# Exploring substitutions in a minibinder against transmembrane protein 229B

A tryptophan sits in a loop at one edge of a mostly helical site on transmembrane protein 229B from Anura (frogs and toads). Elsewhere, the site mixes hydrophobic side chains with histidines, arginines and other polar groups. We approach it with a 92-residue helical minibinder.

Target sequence, which may cover only one domain: MRSPEPLGLLSRFYIYAIHGYVCEILFTAVWDFVSSGDWRFQGVTSVWALFIYGTAMLGIEHMYLVLQHRCSTVTRCLLYTLWAYLCELSSGSILKGLGACPWDYSHFRYNYQGLVTLEYAPFWFMGCIILEKLLIWHTLRLRLDDTWEPQRRSQKKD

Starting binder sequence: GGGEGEYYDLIEEFIEEEEEDDDDDDDDLKDQYEVAVVKVGFLLFVIYIIIKKAGFNNIFAIILVILLIIELIISIEELKELKERIEEAEEQ

Computed backbone of the complex, before any changes:
């Protein structure tokens, strides 16, 4: 008797990449609305964000599976936040060297070379709690139904 | 070697362990309490930022603050309930 397997790496990456991309659009739109009252709710992100979030969230997924029984949720999410900052700094450094970094935090007081900023840390931290408890929790439980057969060209009845 | 097969085993072990966990464990309640404290602190922080950036001249920002205050009240009640459950577990 076979058991359905968890989603493969590419499927999990896809889920995480898309959710990270949408969340960045939503965050930037709300931030702009609160800051300037702009009702257009225009969010800003880059195609690079798909790959950055997908990769970063897979790393957080692995840390969750390894650390869940070793430390508290708050401790894990602090580690996730540090990981997220490392991913942002490393990806931003590479993109900046290519003249292609789509973000610039140099207008924030506690930024580092415009690549990362401490002003976002509470949002990353709370976002990591939500990510672990909601997105990763559900994603790890998803299985493909291998008994499902799609309806193919249903027979026409006269 | 390492690979997706070993990672799948890790995922299945995690799910099996979570199904066997005792949800009324003192350490689990204390973890939930810690998360609730962080949630309350974050809501206060977000309310502060909205008021500071938008002030009270934007009716939609006022509506958003009211909704966040309602969520804050709900979160404080959740925090009180968790504290009572922790105290009851420790008194036995």
């Amino acid at each position: 008797m076979r058991s359905p397997e968890p989603l493969g790496l590419l499927s999990r990456f896809y889920i995480y990449a898309i959710h990270g991309y949408v969340c960045e659009i939503l965050f930037t739109a709300v931030w702009d609305f609160v800051s300037s009252g702009d009702w257009r709710f225009q969010g800003v992100t880059s195609v690079w964000a798909l790959f950055i979030y997908g990769t970063a969230m897979l790393g957080i997924e692995h840390m969750y599976l390894v650390l869940q029984h070793r430390c508290s949720t708050v401790t894990r999410c602090l580690l996730y936040t540090l990981w997220a900052y490392l991913c942002e700094l490393s990806s931003g450094s590479i993109l900046k060297g290519l003249g292609a970094c789509p973000w610039d935090y140099s207008h924030f007081r506690y930024n580092y070379q415009g690549l990362v900023t401490l002003e976002y840390a509470p949002f990353w931290f709370m976002g990591c709690i939500i990510l672990e408890k909601l997105l990763i929790w559900h994603t790890l439980r998803l299985r493909l139904d291998d008994t499902w057969e799609p309806q193919r060209r249903s027979q026409k009845k006269d | 070697g390492g690979g997706e097969g070993e990672y799948y085993d890790l995922i299945e072990e995690f799910i099996e362990e979570e199904e066997e966990d005792d949800d009324d464990d003192d350490d689990d309640l204390k973890d939930q309490y810690e998360v609730a404290v962080v949630k309350v602190g974050f809501l206060l922080f977000v309310i502060y930022i909205i008021i500071k950036k938008a002030g009270f001249n934007n009716i939609f920002a006022i509506i958003l603050v009211i909704l966040l205050i309602i969520e804050l009240i709900i979160s404080i009640e959740e925090l009180k309930e968790l504290k009572e459950r922790i105290e009851e577990a420790e008194e036995q």

All structures and binding outcomes here are computed predictions, not laboratory measurements. Substitutions are always in the binder, and each variant is built on and compared with the parent, the best design up to that point.

## E17K/D31P

Binder E17, in helix 1, rests against target H69 and hydrogen-bonds to it. Binder D31, in helix 2, hydrogen-bonds to both the backbone and the side chain of target T73.

Predicted affinity is much lower, and the starting design remains the parent. The variant has no reliable placement on the target, so its contacts cannot be read. Lysine reverses a charge, while proline removes a hydrogen-bond acceptor and can strain a helix. Either could be responsible.

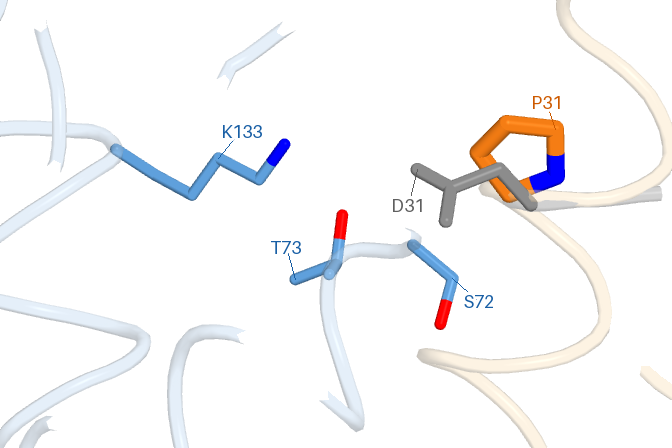
D31P near target S72, T73 and K133, with the old side chain in gray, the new one in orange and target residues in blue. Throughout, dashed lines are the polar contacts of just the one model drawn; the discussion ignores those that don't recur across predictions.

## E18N/F42S

Binder E18, in helix 1, forms a hydrogen bond with target W137 and a salt bridge with target R141. Binder F42, in helix 2, lies against target P122, F123 and M126.

The pair is predicted to destabilize the complex severely and is dropped. No dependable binding mode emerges. Serine is probably too small and polar to cover the hydrophobic patch, though the shorter, uncharged asparagine may also contribute.

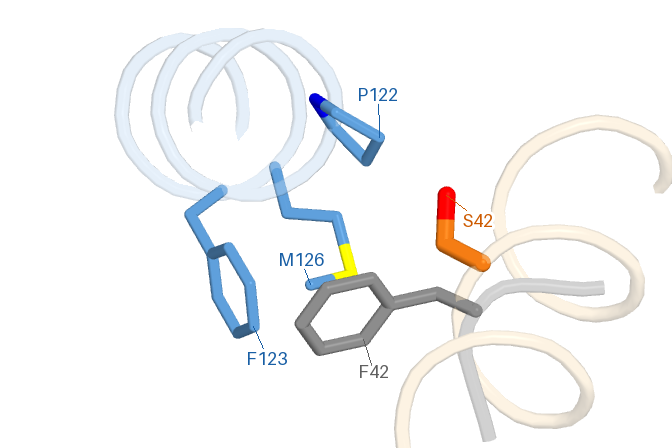
F42S beside target P122, F123 and M126.

## Y8F/I11V/D21A

In helix 1, binder Y8 touches target E5 and P6, and binder I11 touches target P6 and L140. Binder D21 lies in a loop and has no lasting contact.

Predicted binding is essentially unchanged, so the parent stays. F8 keeps the tyrosine's partners, suggesting that the hydroxyl adds little. V11 still meets target P6 but trades L140 for L65, and A21 remains free. Binder Y7 loses its contact with target H62 at no evident net cost.

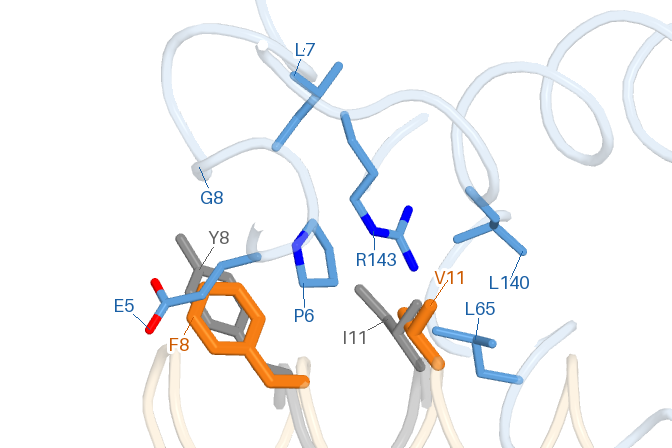
I11V and Y8F with target residues including E5, P6, L65 and L140.

## E4G/E17Q/F42L

Binder E4, early in helix 1, does not steadily engage the target. Binder E17 bonds to target H69, and binder F42 covers target P122, F123 and M126.

This variant is predicted to bind far worse and is set aside. Its position on the target is uncertain. Leucine is hydrophobic but may not replace a broad aromatic face. However, glutamine also removes the charge beside target H69, and glycine may loosen the helix, so the cause is unresolved.

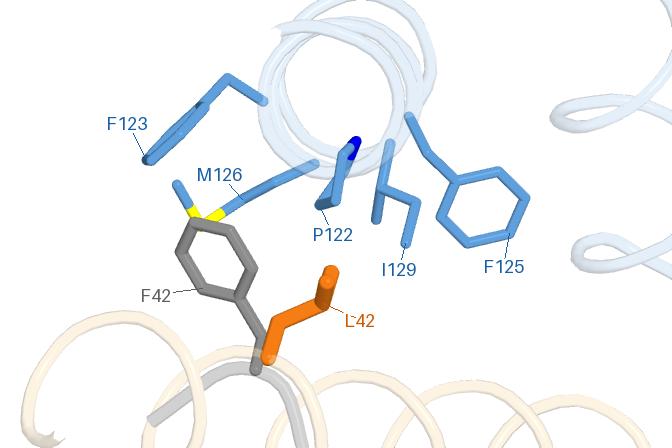
F42L amid target P122, F123, F125, M126 and I129.

## G2P/F14H/A54R

Binder G2, at the start of helix 1, has no regular partner. Binder F14, farther along, nestles among target Y64, L65, Q68 and L140. Binder A54, in helix 2, only grazes target V34.

Together these substitutions are predicted to improve binding, and the variant becomes the parent. H14 gives up target L140 but keeps the other neighbors and adds hydrogen bonds to Y64 and Q68. R54 lies along target V34 and G37 and hydrogen-bonds to the V34 backbone, while P2 stays unengaged. Binder K39 now reaches target M126, and binder N58 and A61 reach target F33.

Histidine plausibly suits its partly polar surroundings by combining a flat ring with hydrogen-bonding nitrogens. Arginine can reach a backbone carbonyl that alanine cannot. Since the changes arrive together, none can be credited alone.

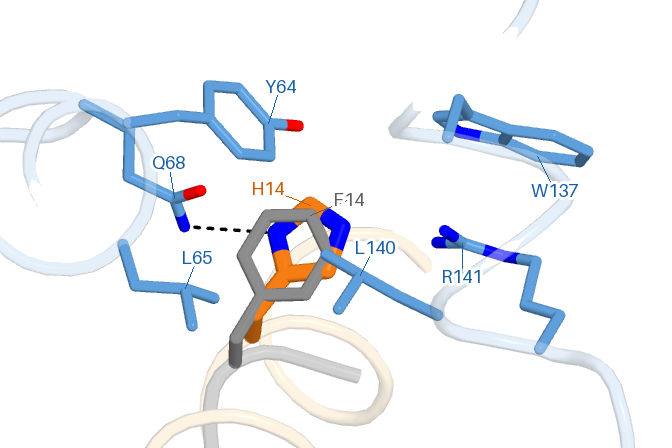
F14H with target residues including Y64, L65, Q68 and L140.

## E17D/A61G

Binder E17 still pairs with target H69, and binder A61, in helix 3, touches target F33.

Predicted affinity stays about level, and neither substitution is kept. D17 preserves the contact and hydrogen bond with target H69, so a shorter acid appears adequate. G61 loses its contact, binder N58 leaves target F33, and binder R54 leaves target G37. Binder E34 gains a contact with target V74.

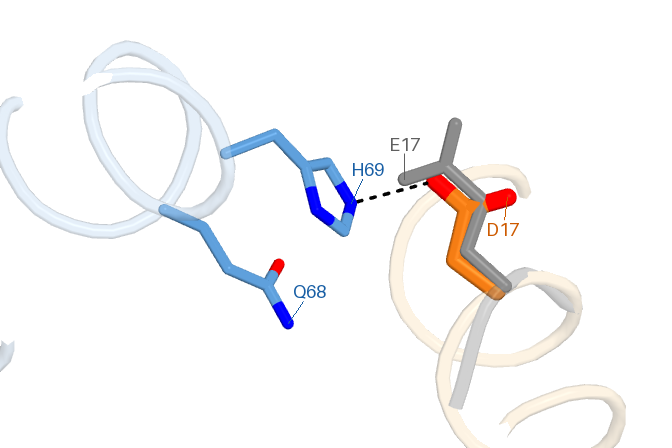
E17D next to target Q68 and H69.

## D28V/N58D

Binder D28, in helix 2, makes no persistent contact. Binder N58, in the loop before helix 3, leans on target F33.

Predicted affinity is higher, and this variant takes over as the parent. D58 retains target F33 and adds a contact and hydrogen bond with W39, the target's loop tryptophan. Nearby, binder I59 gains target W39, binder F60 gains target F41, and binder R54 gains target S36.

A carboxylate is a good acceptor for the indole NH and may draw this end of the binder closer. V28 has no steady partner, but an indirect contribution, perhaps through the helix, cannot be excluded.

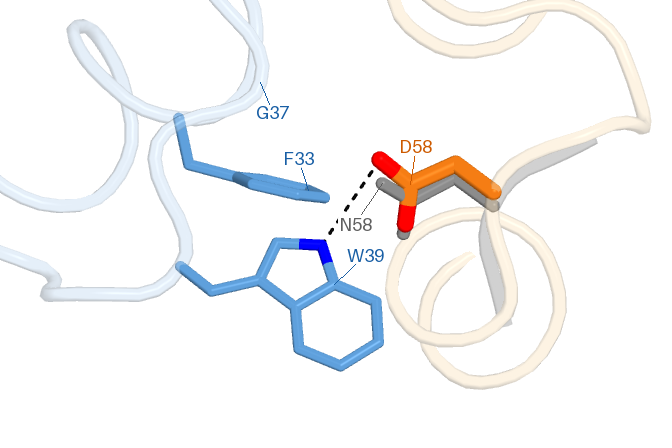
N58D with target F33, G37 and W39.

## D31K/V35I

Both positions face target T73 from helix 2: binder D31 hydrogen-bonds to it, and binder V35 sits against it.

The combination is expected to reduce affinity sharply, so the parent stands. No convincing arrangement of the complex is found. Lysine cannot accept hydrogen bonds as aspartate does, and it brings positive charge near target K133. The larger isoleucine might also crowd the interface.

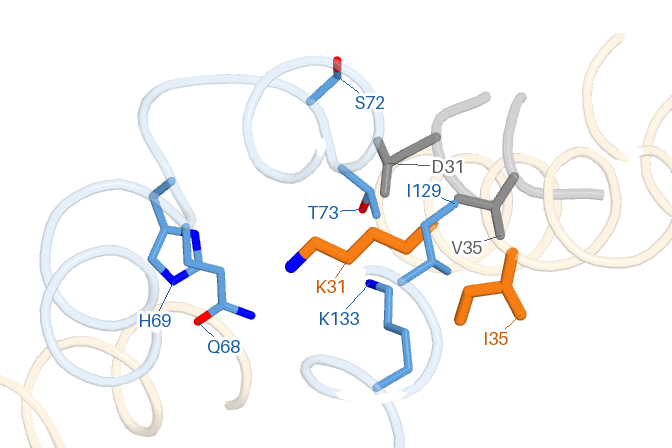
D31K and V35I, overlaid on the parent's pose, with target residues including S72, T73, I129 and K133.

## E13K/I15V

In helix 1, binder E13 has no consistent partner, while binder I15 lies against target R141.

The predicted effect on binding is negligible, and the parent is retained. K13 stays unengaged, and V15 still meets target R141. Binder E18 exchanges its bonds to target W137 and R141 for a hydrogen bond to Q68, and binder E34 engages target S72 and V74. The polar contacts here seem able to rearrange without a net penalty.

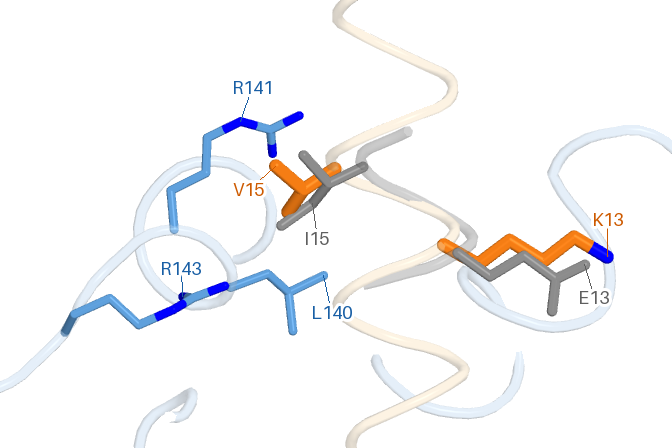
I15V and E13K shown with target L140, R141 and R143.

## D31S/R54L

Binder D31 holds target T73 through hydrogen bonds. Binder R54 stretches across target F33, V34, S36 and G37 and bonds to the V34 backbone.

These changes are predicted to impair binding greatly and are not carried forward. The binder cannot be placed with confidence. Serine is polar but lacks aspartate's charge and reach, and a leucine side chain cannot donate a hydrogen bond. Both ends of the helix may therefore lose their grip.

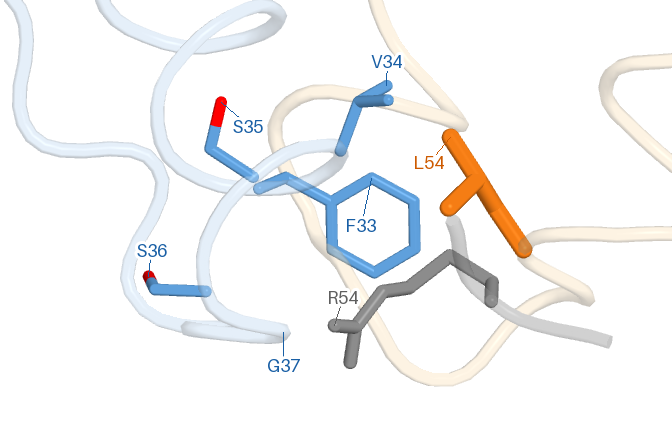
R54L, superimposed on the parent's pose, beside target F33, V34, S35, S36 and G37.

## D31Y/I50L

Binder D31 is bonded to target T73, whereas binder I50, later in helix 2, only brushes target V34.

Predicted affinity is again far lower, leaving the parent in place. There is no trustworthy pose to inspect. Proline, lysine, serine and tyrosine at position 31 have all accompanied large predicted losses, which suggests a need for a compact carboxylate. Each came with another substitution, so this remains an inference.

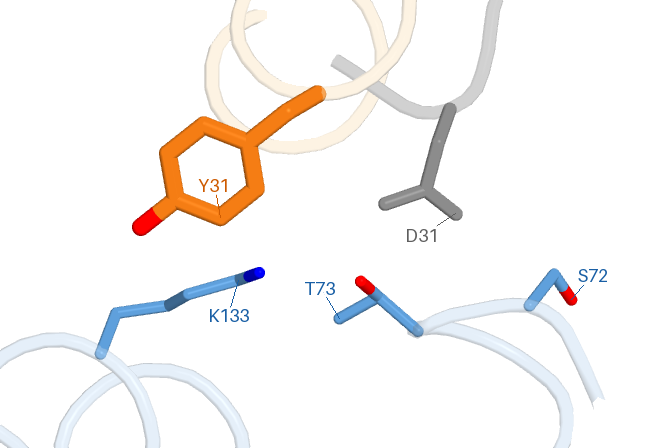
D31Y, laid onto the parent's pose, near target S72, T73 and K133.

## E34Y/V35T

In helix 2, binder E34 skims target S72 and V74, and binder V35 contacts target T73.

The variant is predicted to bind about as well as the parent, which it does not replace. Y34 finds no steady partner, T35 only lightly meets target T73 and I129, and binder R54 loses target S36. Close packing at these two positions appears less important than the aspartate one turn earlier.

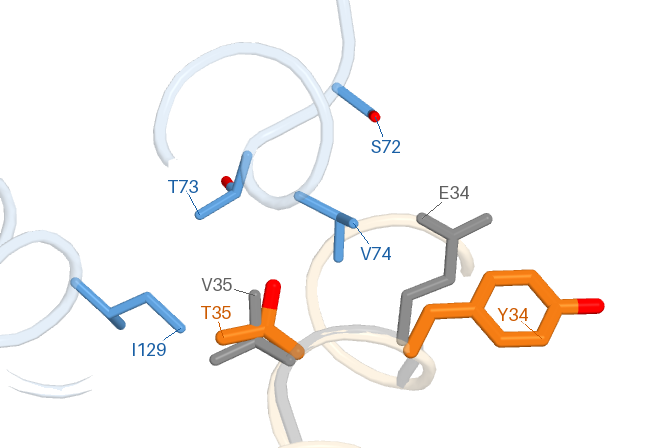
V35T and E34Y with target S72, T73, V74 and I129.

## Y7E/H14Q/E18Q

Binder Y7, in helix 1, sits among target R12, E61, H62 and L65 and hydrogen-bonds to E61. Binder H14 bonds to target Y64 and Q68, and binder E18 to target W137 and R141.

The trio is predicted to destabilize the complex and is not adopted. E7 forms a salt bridge with target R12 but loses the ring's packing and places its charge close to target E61. Q14 touches target L65 and hydrogen-bonds to its backbone and to H69. Q18 bonds to target Y64 and R141, while binder F60 loses target F41. Lost packing and repulsion at position 7 offer a plausible explanation, though three positions change at once.

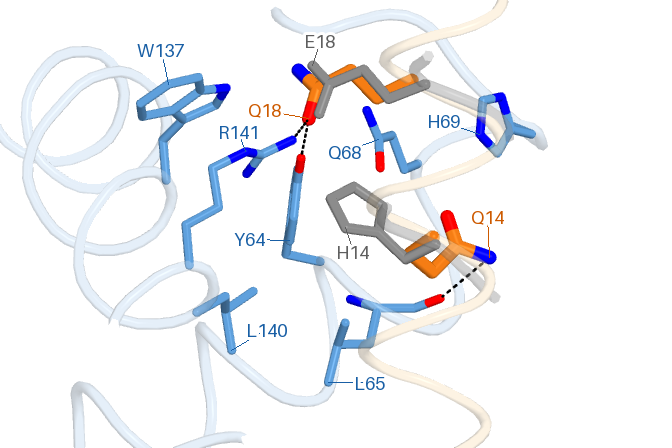
H14Q and E18Q with target residues including Y64, L65, H69, W137 and R141.

## Y8M/D58A

Binder Y8 rests on target E5 and P6. Binder D58 touches target F33 and W39 and hydrogen-bonds to the latter.

Predicted affinity is much lower, and the parent is kept. M8 retains only target P6, and A58 has no stable contact. Binder E12 gains target P6, while binder R54 loses target S36. Alanine can supply neither the packing seen with asparagine and aspartate nor the bond to the tryptophan. Losing the ring at position 8 may matter too.

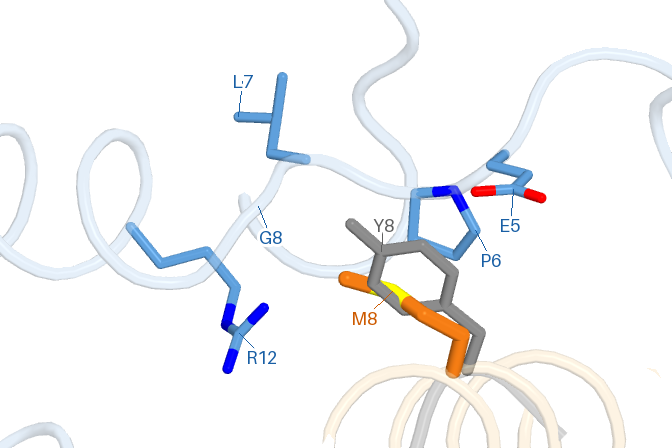
Y8M near target E5, P6, L7, G8 and R12.

## D21N/K53R

Binder D21 remains unengaged in its loop, and binder K53, in helix 2, lies against target V34.

Binding is predicted to be much the same, so the parent continues. N21 gains no partner, and R53 keeps the contact with target V34. Either basic residue can probably offer its hydrocarbon stem to the valine.

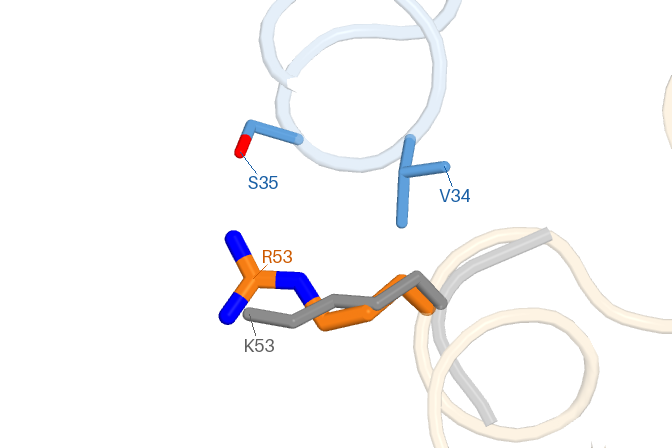
K53R beside target V34 and S35.

## H14Q/E18Q/E19D

Binder H14 contacts target Y64, L65 and Q68, and binder E18 bonds to target W137 and R141. Binder E19, also in helix 1, has no steady partner.

Predicted affinity holds roughly even, and the parent is unchanged. Q14 touches target L65 and hydrogen-bonds to H69. Q18 bonds to target Y64 and R141 and rests on Q68, while D19 takes up a salt bridge with target R141. Binder F60 loses target F41.

The same two glutamines accompanied a predicted loss alongside Y7E. That points toward Y7E as the cause, although the new salt bridge from D19 could be compensating here.

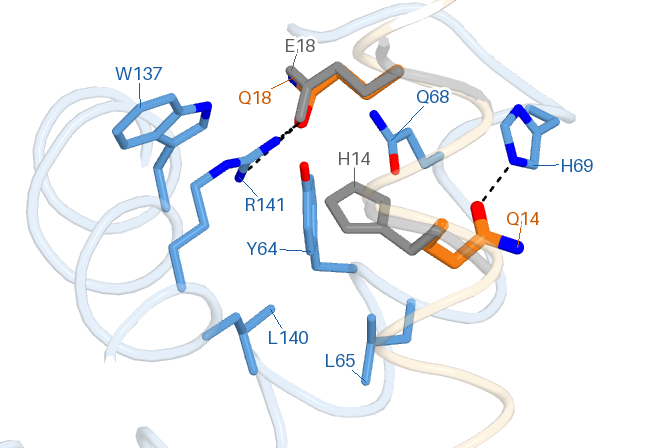
H14Q and E18Q among target residues including Y64, L65, Q68, H69 and R141.

## The resulting design

The best design combines G2P/F14H/A54R with D28V/N58D. It is predicted to bind far better than the starting design, and its interface is modelled with confidence.

Final binder sequence: GPGEGEYYDLIEEHIEEEEEDDDDDDDVLKDQYEVAVVKVGFLLFVIYIIIKKRGFNDIFAIILVILLIIELIISIEELKELKERIEEAEEQ

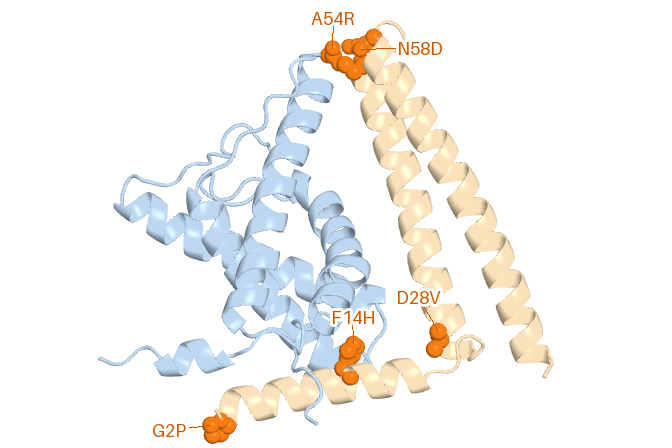
The final complex, with the target in pale blue, the binder in pale orange and side chains that differ from the start as orange spheres.

## What this target wants from a binder

Because the substitutions come in groups, the preferences at individual positions are inferred.

Along helix 1, the predictions favor tyrosine at 7, between target R12, E61 and L65, and an aromatic ring at 8 against target P6. Position 14 suits a side chain that can both pack and hydrogen-bond near target Y64, L65 and Q68. Histidine is in the best design, and glutamine can be accommodated. An acid of either length serves at 17, beside target H69. Valine is tolerated at 11 and 15, and the polar contacts around 18 can shift.

Along helix 2, they favor aspartate at 31 for target T73, phenylalanine at 42 for target P122, F123 and M126, and arginine at 54 for the backbone of target V34. Beyond it, they favor aspartate at 58 bonded to target W39, with hydrophobic binder I59 and F60 against the neighboring aromatic surface.

The predictions argue against replacing binder D31, shrinking binder F42, removing the acid at 17, or stripping the hydrogen-bonding groups from 54 and 58. They also disfavor an acid at 7, where a salt bridge to target R12 comes with lost packing and a like charge close by.